# Nanobody design against a nuclear transport factor 2 family protein

The target is a nuclear transport factor 2 family protein from Pseudomonadota, possibly a single domain of it. Its site combines a helical face of aromatic, aliphatic and basic side chains with neighbouring loops and strands, including a strand backbone open to hydrogen bonding.

Target sequence: MYRRSLLAPLLLALAFTLSACGKADPQAQLEAAVQKLQDNLEAKDTSAVIDQLDAGFQAQDGLDRDWARKTMTLMFLRYASVKVIAVTRKSSIDPTAPQSGLTQAQVLVTGAQGLIPERAEPYSVKLEWRYVSDDWKLTRLSWD

Starting nanobody (VHH, 112 residues): EVQLVESGGGLVQAGGSLRLSCVASGIKISGYMIAWYRQPPGNERDWVATIFFNAIDYADSVKGRFTVSRDNAKNTLYLQMNSLEPEDTATYYCWDELNKIWGQGTLVTVSS

Predicted complex (target, then binder):
Amino acid sequence: MYRRSLLAPLLLALAFTLSACGKADPQAQLEAAVQKLQDNLEAKDTSAVIDQLDAGFQAQDGLDRDWARKTMTLMFLRYASVKVIAVTRKSSIDPTAPQSGLTQAQVLVTGAQGLIPERAEPYSVKLEWRYVSDDWKLTRLSWD
Amino acid sequence: EVQLVESGGGLVQAGGSLRLSCVASGIKISGYMIAWYRQPPGNERDWVATIFFNAIDYADSVKGRFTVSRDNAKNTLYLQMNSLEPEDTATYYCWDELNKIWGQGTLVTVSS
Repeated sequence: MYRRSLLAPLLLALAFTLSACGKADPQAQLEAAVQKLQDNLEAKDTSAVIDQLDAGFQAQDGLDRDWARKTMTLMFLRYASVKVIAVTRKSSIDPTAPQSGLTQAQVLVTGAQGLIPERAEPYSVKLEWRYVSDDWKLTRLSWD
Repeated sequence: EVQLVESGGGLVQAGGSLRLSCVASGIKISGYMIAWYRQPPGNERDWVATIFFNAIDYADSVKGRFTVSRDNAKNTLYLQMNSLEPEDTATYYCWDELNKIWGQGTLVTVSS
């Protein structure tokens, strides 16, 4: 049993993993930003959601950060809880533009006081992200 | 500019059914909190139902009889009204909660 011969590969692997722990890869950071957005919506934390939006954030039809703030305020006042159910969710980074991320998802958004229709169809949601200063910011939102 | 246009009102006998439509322009209704209200003759507007994403809420007086649905491709909200009663006689309005916009209303009369 060569315990001494196995210690060098183990120590090298440990050192390699410690180096990797100091720098999260951009794909993992993007997936974490998407999860953080979902968690902030479910926590009804308007300021935290707005902090994830780029200053130039746009939704479809010319909607912007102000629309997002007002809509969340209205939603959070009406519902005791908010649930975001991701039936599917996939994020990717543009290999030719590594600061650009894309999330495509099928989601259901509901509140505790609202009834979900028996045949509710998920929303097709597209999120576009930009990587700036070690953080992913949401630049564009579109749905269905 | 945001506009909501209701249609489908008319005269119906008690126990009958009617489907109202609310066509929106200037917004994509799938992203907005839209409500149905009704105003009985000589009374204030009463809340009927609200739709927001996949959540729908109903007033107790219509629960089980009225159903809200949305056709996103047509940018249209529907109110299916079944088992109508004379007390359902009212002008029915769409309401955009965020933009504070009313539709023009559509009259529903339920006869005995």

Numbering is sequential along each chain, not by antibody convention. Every structure and binding outcome here comes from computation rather than experiment.

At the start, the binder's CDR1 meets target Leu63, Trp67, Tyr123 and Trp143 and extends along the helix. CDR2 spans that helix and the strand around target Val109, while CDR3 rests against target Lys70 and Leu74. All mutations are in the binder, and each mutant is built on and compared with the best design so far.

## 1. G31R/E97P/L98M

Binder Gly31 grazes target Trp67 and Trp143, while Glu97 and Leu98 lie against target Leu74 and Lys70, respectively. Predicted affinity decreases sharply, and the starting design stays. The mutant cannot be placed reliably on the target. Arginine may crowd the interface or proline distort CDR3, but the effects are not separable.

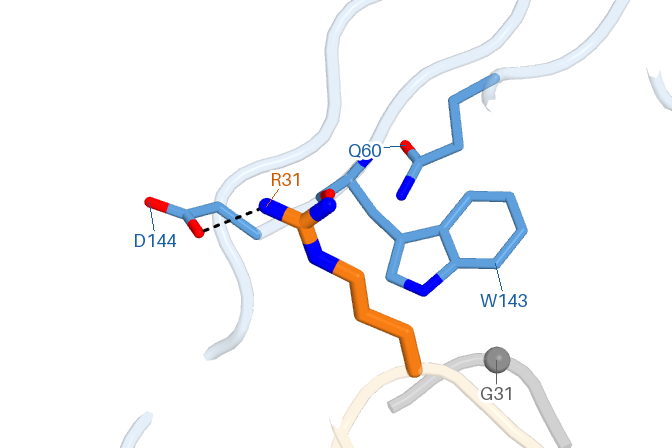
G31R, with the old residue in gray, the new in orange, and target Gln60, Trp143 and Asp144 in blue. Dashes in these pictures mark polar contacts in a single prediction; the text goes by what most predictions agree on, which may be fewer bonds.

## 2. L98M

Binder Leu98, which rests on target Lys70, now changes alone. Computed binding goes down, so leucine stays. Methionine contacts target Thr71 instead, suggesting that its flexible, unbranched chain settles less usefully on the helix.

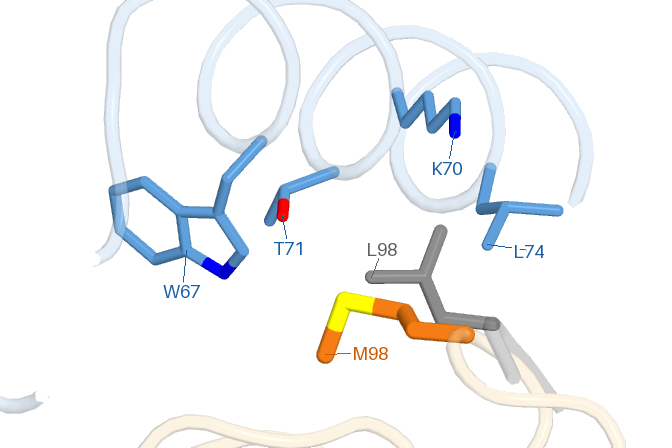
L98M beside target Trp67, Lys70, Thr71 and Leu74.

## 3. I56Y

Binder Ile56 touches target Pro117 and shares a backbone hydrogen bond with target Leu115. The modelled interaction is essentially unchanged, and the mutation is not kept. Tyrosine only brushes Pro117 and lacks the hydrogen bond, so these loop contacts probably contribute little.

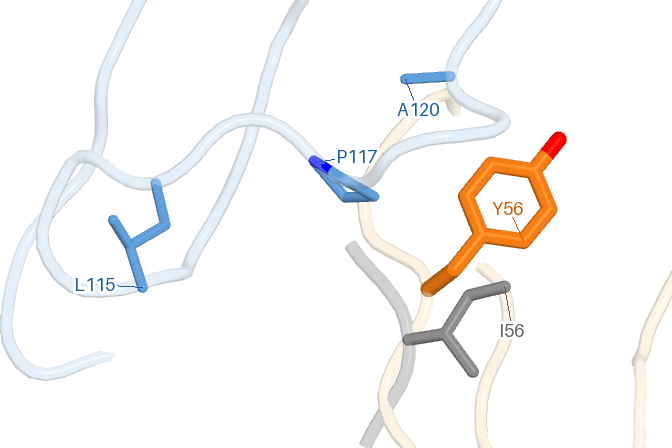
I56Y with target Leu115, Pro117 and Ala120.

## 4. S30K

Binder Ser30 sits against target Tyr123 and hydrogen-bonds to target Trp143. Lysine is predicted to impair binding and is dropped. It touches both rings and adds a salt bridge to target Asp144 and a hydrogen bond to that residue's backbone, but loses the bond to Trp143. The charge pair apparently cannot replace a small, well-placed hydroxyl.

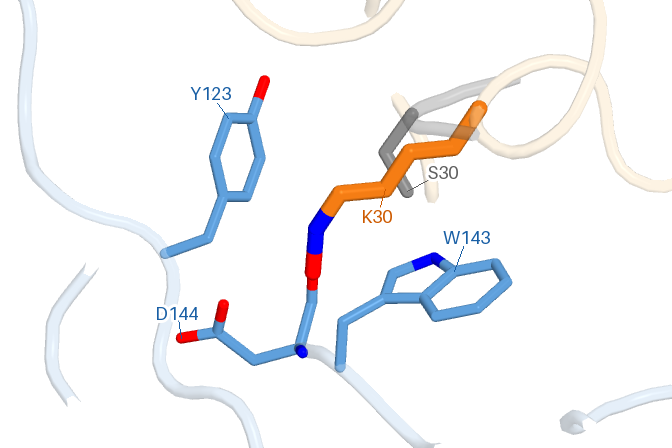
S30K near target Tyr123, Trp143 and Asp144.

## 5. S30V/A55N

Binder Ser30 engages target Tyr123 and Trp143, and Ala55 nestles against target Tyr79 and Thr110. The modelled interaction gets weaker, and neither mutation is retained. Asn55 preserves alanine's contacts and adds a hydrogen bond to the backbone of target Gly111. Val30 still touches Tyr123 but has no hydroxyl for Trp143, the likelier cost given the S30K result.

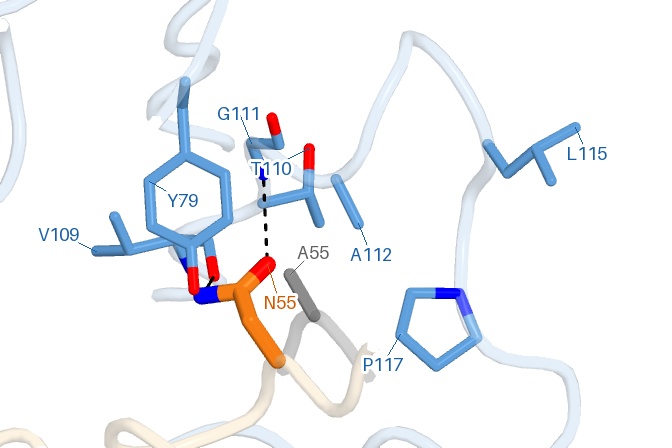
A55N among target Tyr79, Thr110 and Gly111.

## 6. N54V/L98S

Binder Asn54 touches target Leu108, pairs backbone to backbone with Val109, and hydrogen-bonds through its side chain to the backbones of target Val109 and Glu121. Binder Leu98 meets target Lys70. Computed binding goes down steeply, leaving the starting design in place. No dependable complex emerges. Valine lacks the bonding amide and serine offers little nonpolar surface, so either could be responsible.

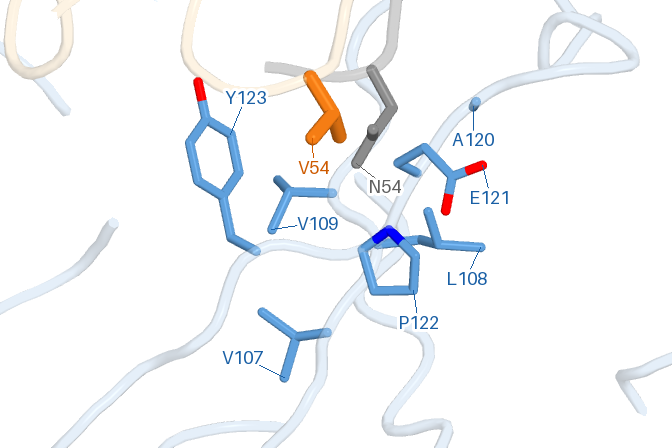
N54V with target Leu108, Val109, Glu121 and Tyr123.

## 7. G31R/F52Y

Binder Gly31 lies just within reach of target Trp67 and Trp143, and Phe52 presses on target Thr71 and Met75. Predicted affinity decreases greatly, and the pair is discarded. The binding geometry is uncertain. G31R recurs from the first mutant, hinting that arginine is too large here, though tyrosine's hydroxyl could also be costly in a largely nonpolar patch.

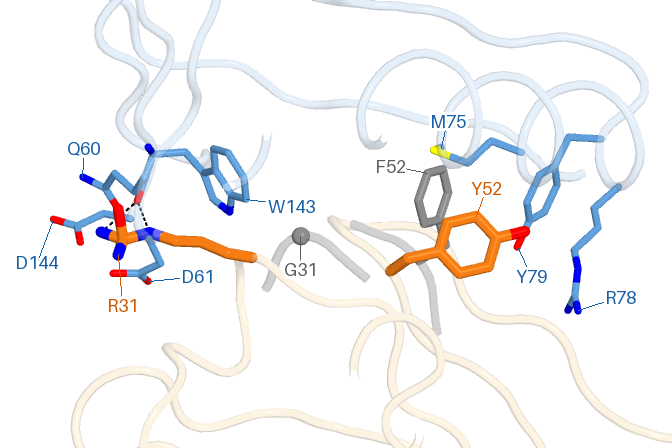
F52Y and G31R with target Met75, Arg78, Tyr79 and Trp143.

## 8. K28N/Y32F/L98F

Binder Lys28 skims target Gln60 and Asp61, Tyr32 lies on target Leu63 and Trp67, and Leu98 on target Lys70. The modelled interaction gets stronger, making this the best design so far.

Asn28 remains peripheral, Phe32 keeps tyrosine's partners, and Phe98 reaches Trp67 as well as Lys70. Elsewhere, the backbone of binder Ala55 gains a hydrogen bond to target Tyr79, while binder Thr50 leaves target Arg78. More hydrophobic packing around Trp67 may explain the gain, but no single mutation can be credited.

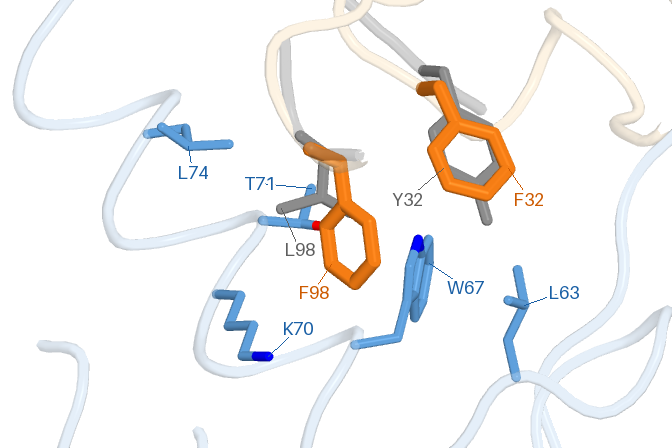
L98F and Y32F beside target Leu63, Trp67 and Lys70.

## 9. G31A/F98L

The backbone of binder Gly31 now hydrogen-bonds to target Trp67, and Phe98 covers target Trp67 and Lys70. Predicted affinity increases, and both mutations are carried forward alongside K28N/Y32F.

Ala31 keeps the hydrogen bond and tucks against target Trp67 and Trp143, while the restored Leu98 touches target Lys70 and Leu74. Among other shifts, binder Ser30 gains packing and a backbone hydrogen bond with target Tyr123, and the previous changes at binder Thr50 and Ala55 reverse. Alanine's methyl plausibly fills a small gap by the tryptophans, although its effect is not isolated.

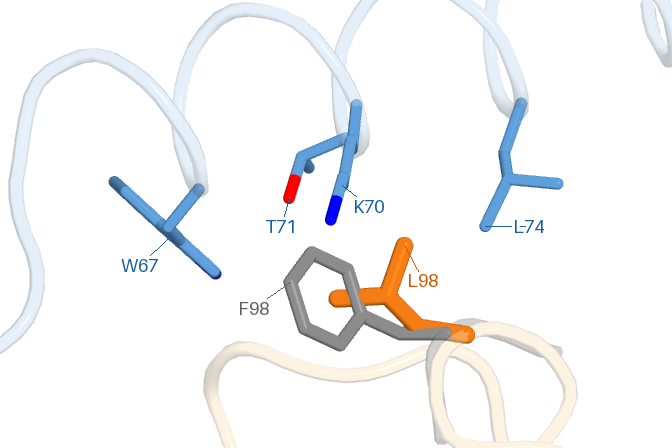
F98L with target Trp67, Lys70, Thr71 and Leu74.

## 10. N28S/F52I/F53S

Binder Asn28 now hydrogen-bonds to target Asp61. Binder Phe52 contacts target Thr71, Leu74 and Met75, and Phe53 bridges target Thr71, Val109 and Tyr123. The combination is predicted to impair binding severely and is set aside. Without a trustworthy structure the cause is unclear, but removing both rings may strip too much nonpolar surface from the interface.

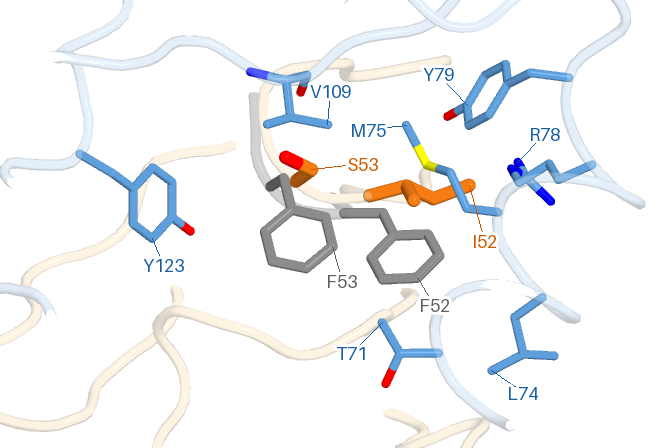
F52I and F53S laid onto the earlier design's pose, with target Thr71, Met75, Val109 and Tyr123.

## 11. N28K/A55S

Binder Asn28 bonds to target Asp61, and Ala55 adjoins target Tyr79 and Thr110. Computed binding holds about level, so the best design so far stands. Lys28 forms a salt bridge with Asp61, while Ser55 stays on Tyr79 and hydrogen-bonds to Thr110 and the backbone of target Gly111. These polar contacts may only repay the cost of displacing water.

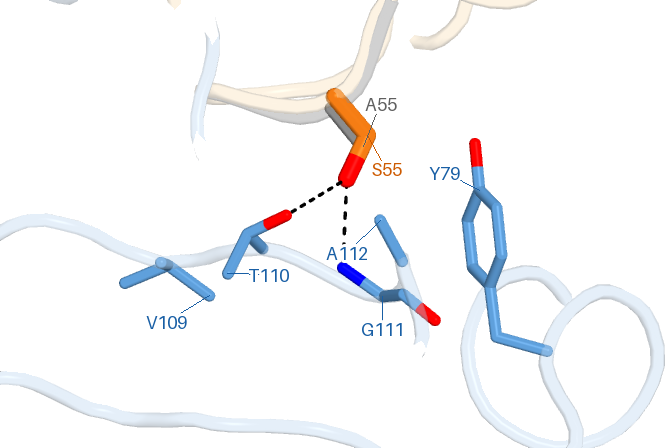
A55S near target Tyr79, Thr110 and Gly111.

## 12. S30T

Binder Ser30 touches target Tyr123, bonds to it through the binder backbone, and offers its hydroxyl to target Trp143. With threonine, predicted affinity decreases, so serine remains.

Thr30 keeps the packing but neither hydrogen bond. Distant contacts also shift: binder Phe53 trades target Thr71 and Val109 for Trp143, and binder Glu97 gains a salt bridge to target Arg78. The extra methyl probably misaligns the hydroxyl and nudges the surrounding interface.

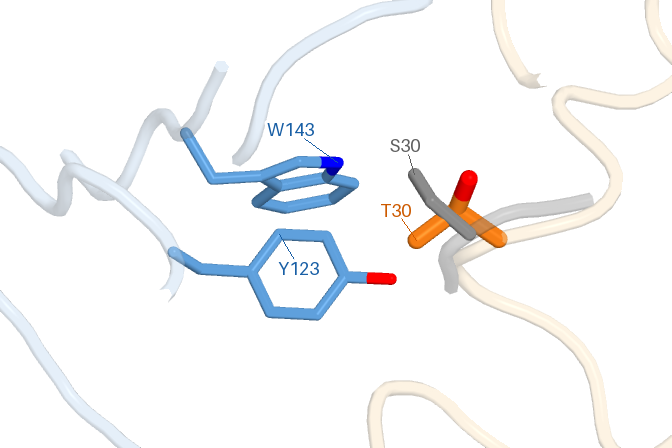
S30T beside target Tyr123 and Trp143.

## 13. F52Y/N54V

Binder Phe52 lies on target Thr71, Leu74 and Met75. Binder Asn54 touches target Leu108 and Tyr123 and bonds to the backbones of Val109 and Glu121. The modelled interaction gets much weaker, and the mutant is dropped.

Tyr52 moves to target Arg78 and Tyr79, hydrogen-bonding to the arginine. Val54 touches Val109 and Tyr123 but makes none of asparagine's hydrogen bonds. Losing that anchor is a likely cause, though the displaced ring may contribute.

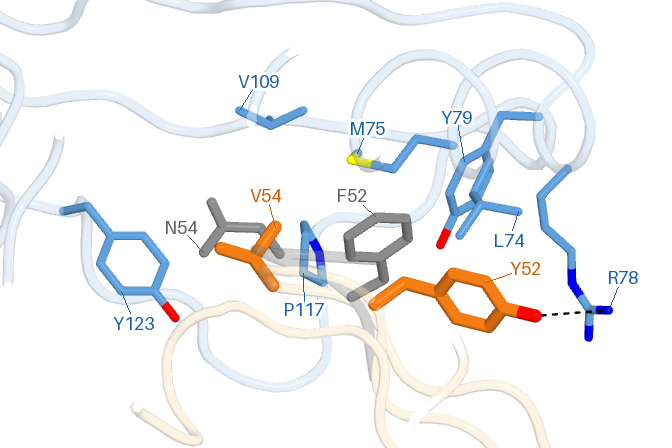
N54V and F52Y with target Arg78, Tyr79, Val109 and Tyr123.

## 14. F32W/F53L/N54Y

Binder Phe32 rests on target Leu63 and Trp67, Phe53 on target Thr71, Val109 and Tyr123, and Asn54 bonds to the target backbone at Val109 and Glu121. Computed binding goes far down, and nothing is kept. The new contacts cannot be assigned reliably. Replacing asparagine with a bulky ring may disrupt the strand pairing, but the other mutations could matter too.

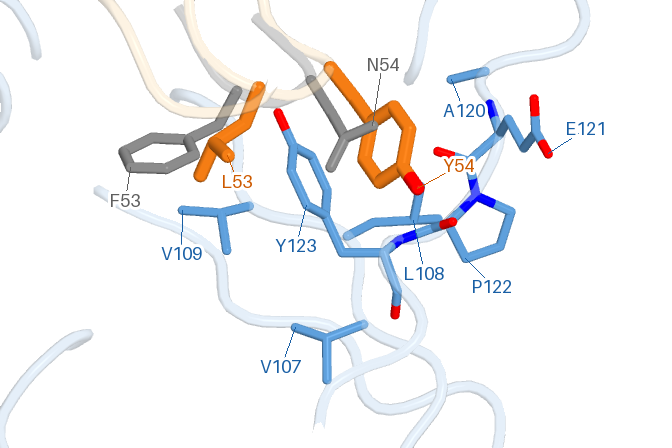
N54Y and F53L overlaid on the earlier design's pose, with target Leu108, Val109, Glu121 and Tyr123.

## 15. F52N/F53Y/D57G

Binder Phe52 and Phe53 cover the target from Thr71 and Met75 across to Val109 and Tyr123. Binder Asp57 forms a salt bridge with target Arg78 and a hydrogen bond with target Tyr79. Predicted affinity decreases drastically, and the best design so far is unchanged. No convincing binding mode is found. Added polarity in the hydrophobic centre and loss of the charge pair are both plausible causes.

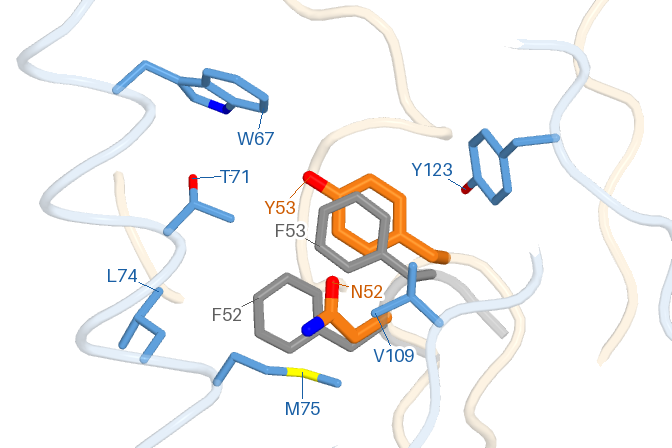
F53Y and F52N placed on the earlier design's pose, with target Thr71, Met75, Val109 and Tyr123.

## 16. F52I

Binder Phe52, in contact with target Thr71, Leu74 and Met75, changes alone. The mutation is predicted to improve binding and is kept.

Ile52 holds on to Met75 and reaches target Tyr79, suggesting that a compact, branched hydrophobe fits this end of the helix better than a ring. F52I alone therefore does not explain mutant 10. F53S is the likelier cause there, although N28S or a combined effect cannot be excluded.

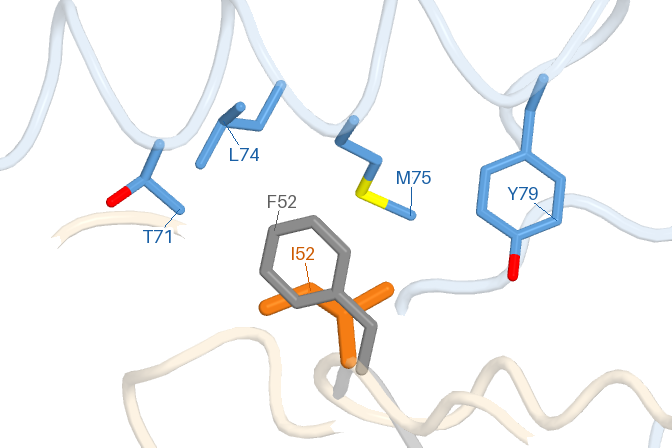
F52I among target Thr71, Leu74, Met75 and Tyr79.

## 17. N54P/A55N

Binder Asn54 touches target Leu108, Val109 and Tyr123 and bonds to the backbones of Val109 and Glu121. Binder Ala55 meets target Tyr79 and Thr110. The modelled interaction gets far weaker, and both mutations are discarded. No reliable structure is available, but proline lacks both a backbone NH and a side-chain amide, so it probably breaks the strand pairing. A55N, which still permits a defined complex in mutant 5, seems the lesser factor.

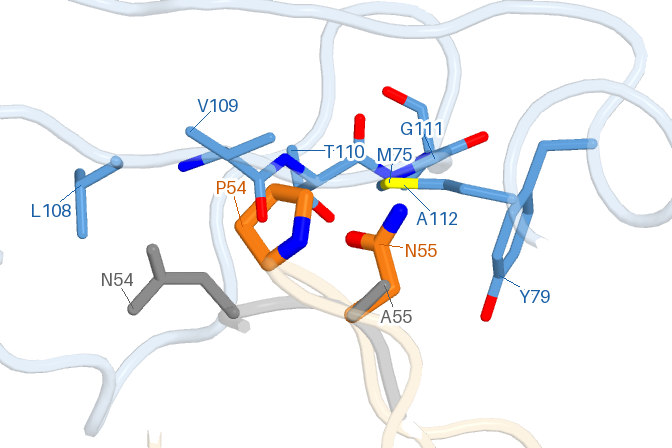
N54P and A55N laid onto the earlier design's pose, with target Tyr79, Leu108, Val109 and Thr110.

## What the predictions favor

The best design overall is mutant 16, which carries K28N/G31A/Y32F/F52I relative to the start. Its predicted affinity is far higher than the starting design's, and its interface is modelled with confidence.

Final sequence: EVQLVESGGGLVQAGGSLRLSCVASGINISAFMIAWYRQPPGNERDWVATIIFNAIDYADSVKGRFTVSRDNAKNTLYLQMNSLEPEDTATYYCWDELNKIWGQGTLVTVSS

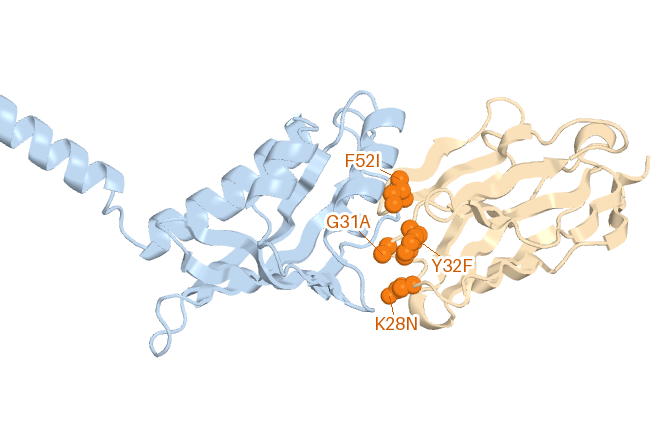
The final complex, with the target pale blue, the binder pale orange, and side chains that differ from the start as orange spheres.

In CDR1, the predictions favor small residues against the target's aromatic rings. Binder Ser30 supplies a hydrogen bond to target Trp143 that lysine, valine and threonine all lose. Binder Ala31 and Phe32 provide nonpolar contact around target Trp67, though neither is tested alone.

In CDR2, they favor a hydrophobic centre beside a polar anchor: Ile52 on target Met75 and Tyr79, Phe53 bridging helix and strands, and Asn54 bonding to the target backbone at Val109 and Glu121. Binder Asp57 pairs with target Arg78, and Leu98, preferred over methionine, covers target Lys70 and Leu74. Binder positions 28 and 56 appear more tolerant, and extra hydrogen bonds from position 55 bring no evident benefit.

The predictions argue against enlarging Ser30, putting arginine at 31 or polar groups at 52, and replacing Phe53 or Asn54, although all but the first warning rest on combined mutations. Overall, they favor close nonpolar fit that preserves the hydrogen bonds of binder Ser30 and Asn54.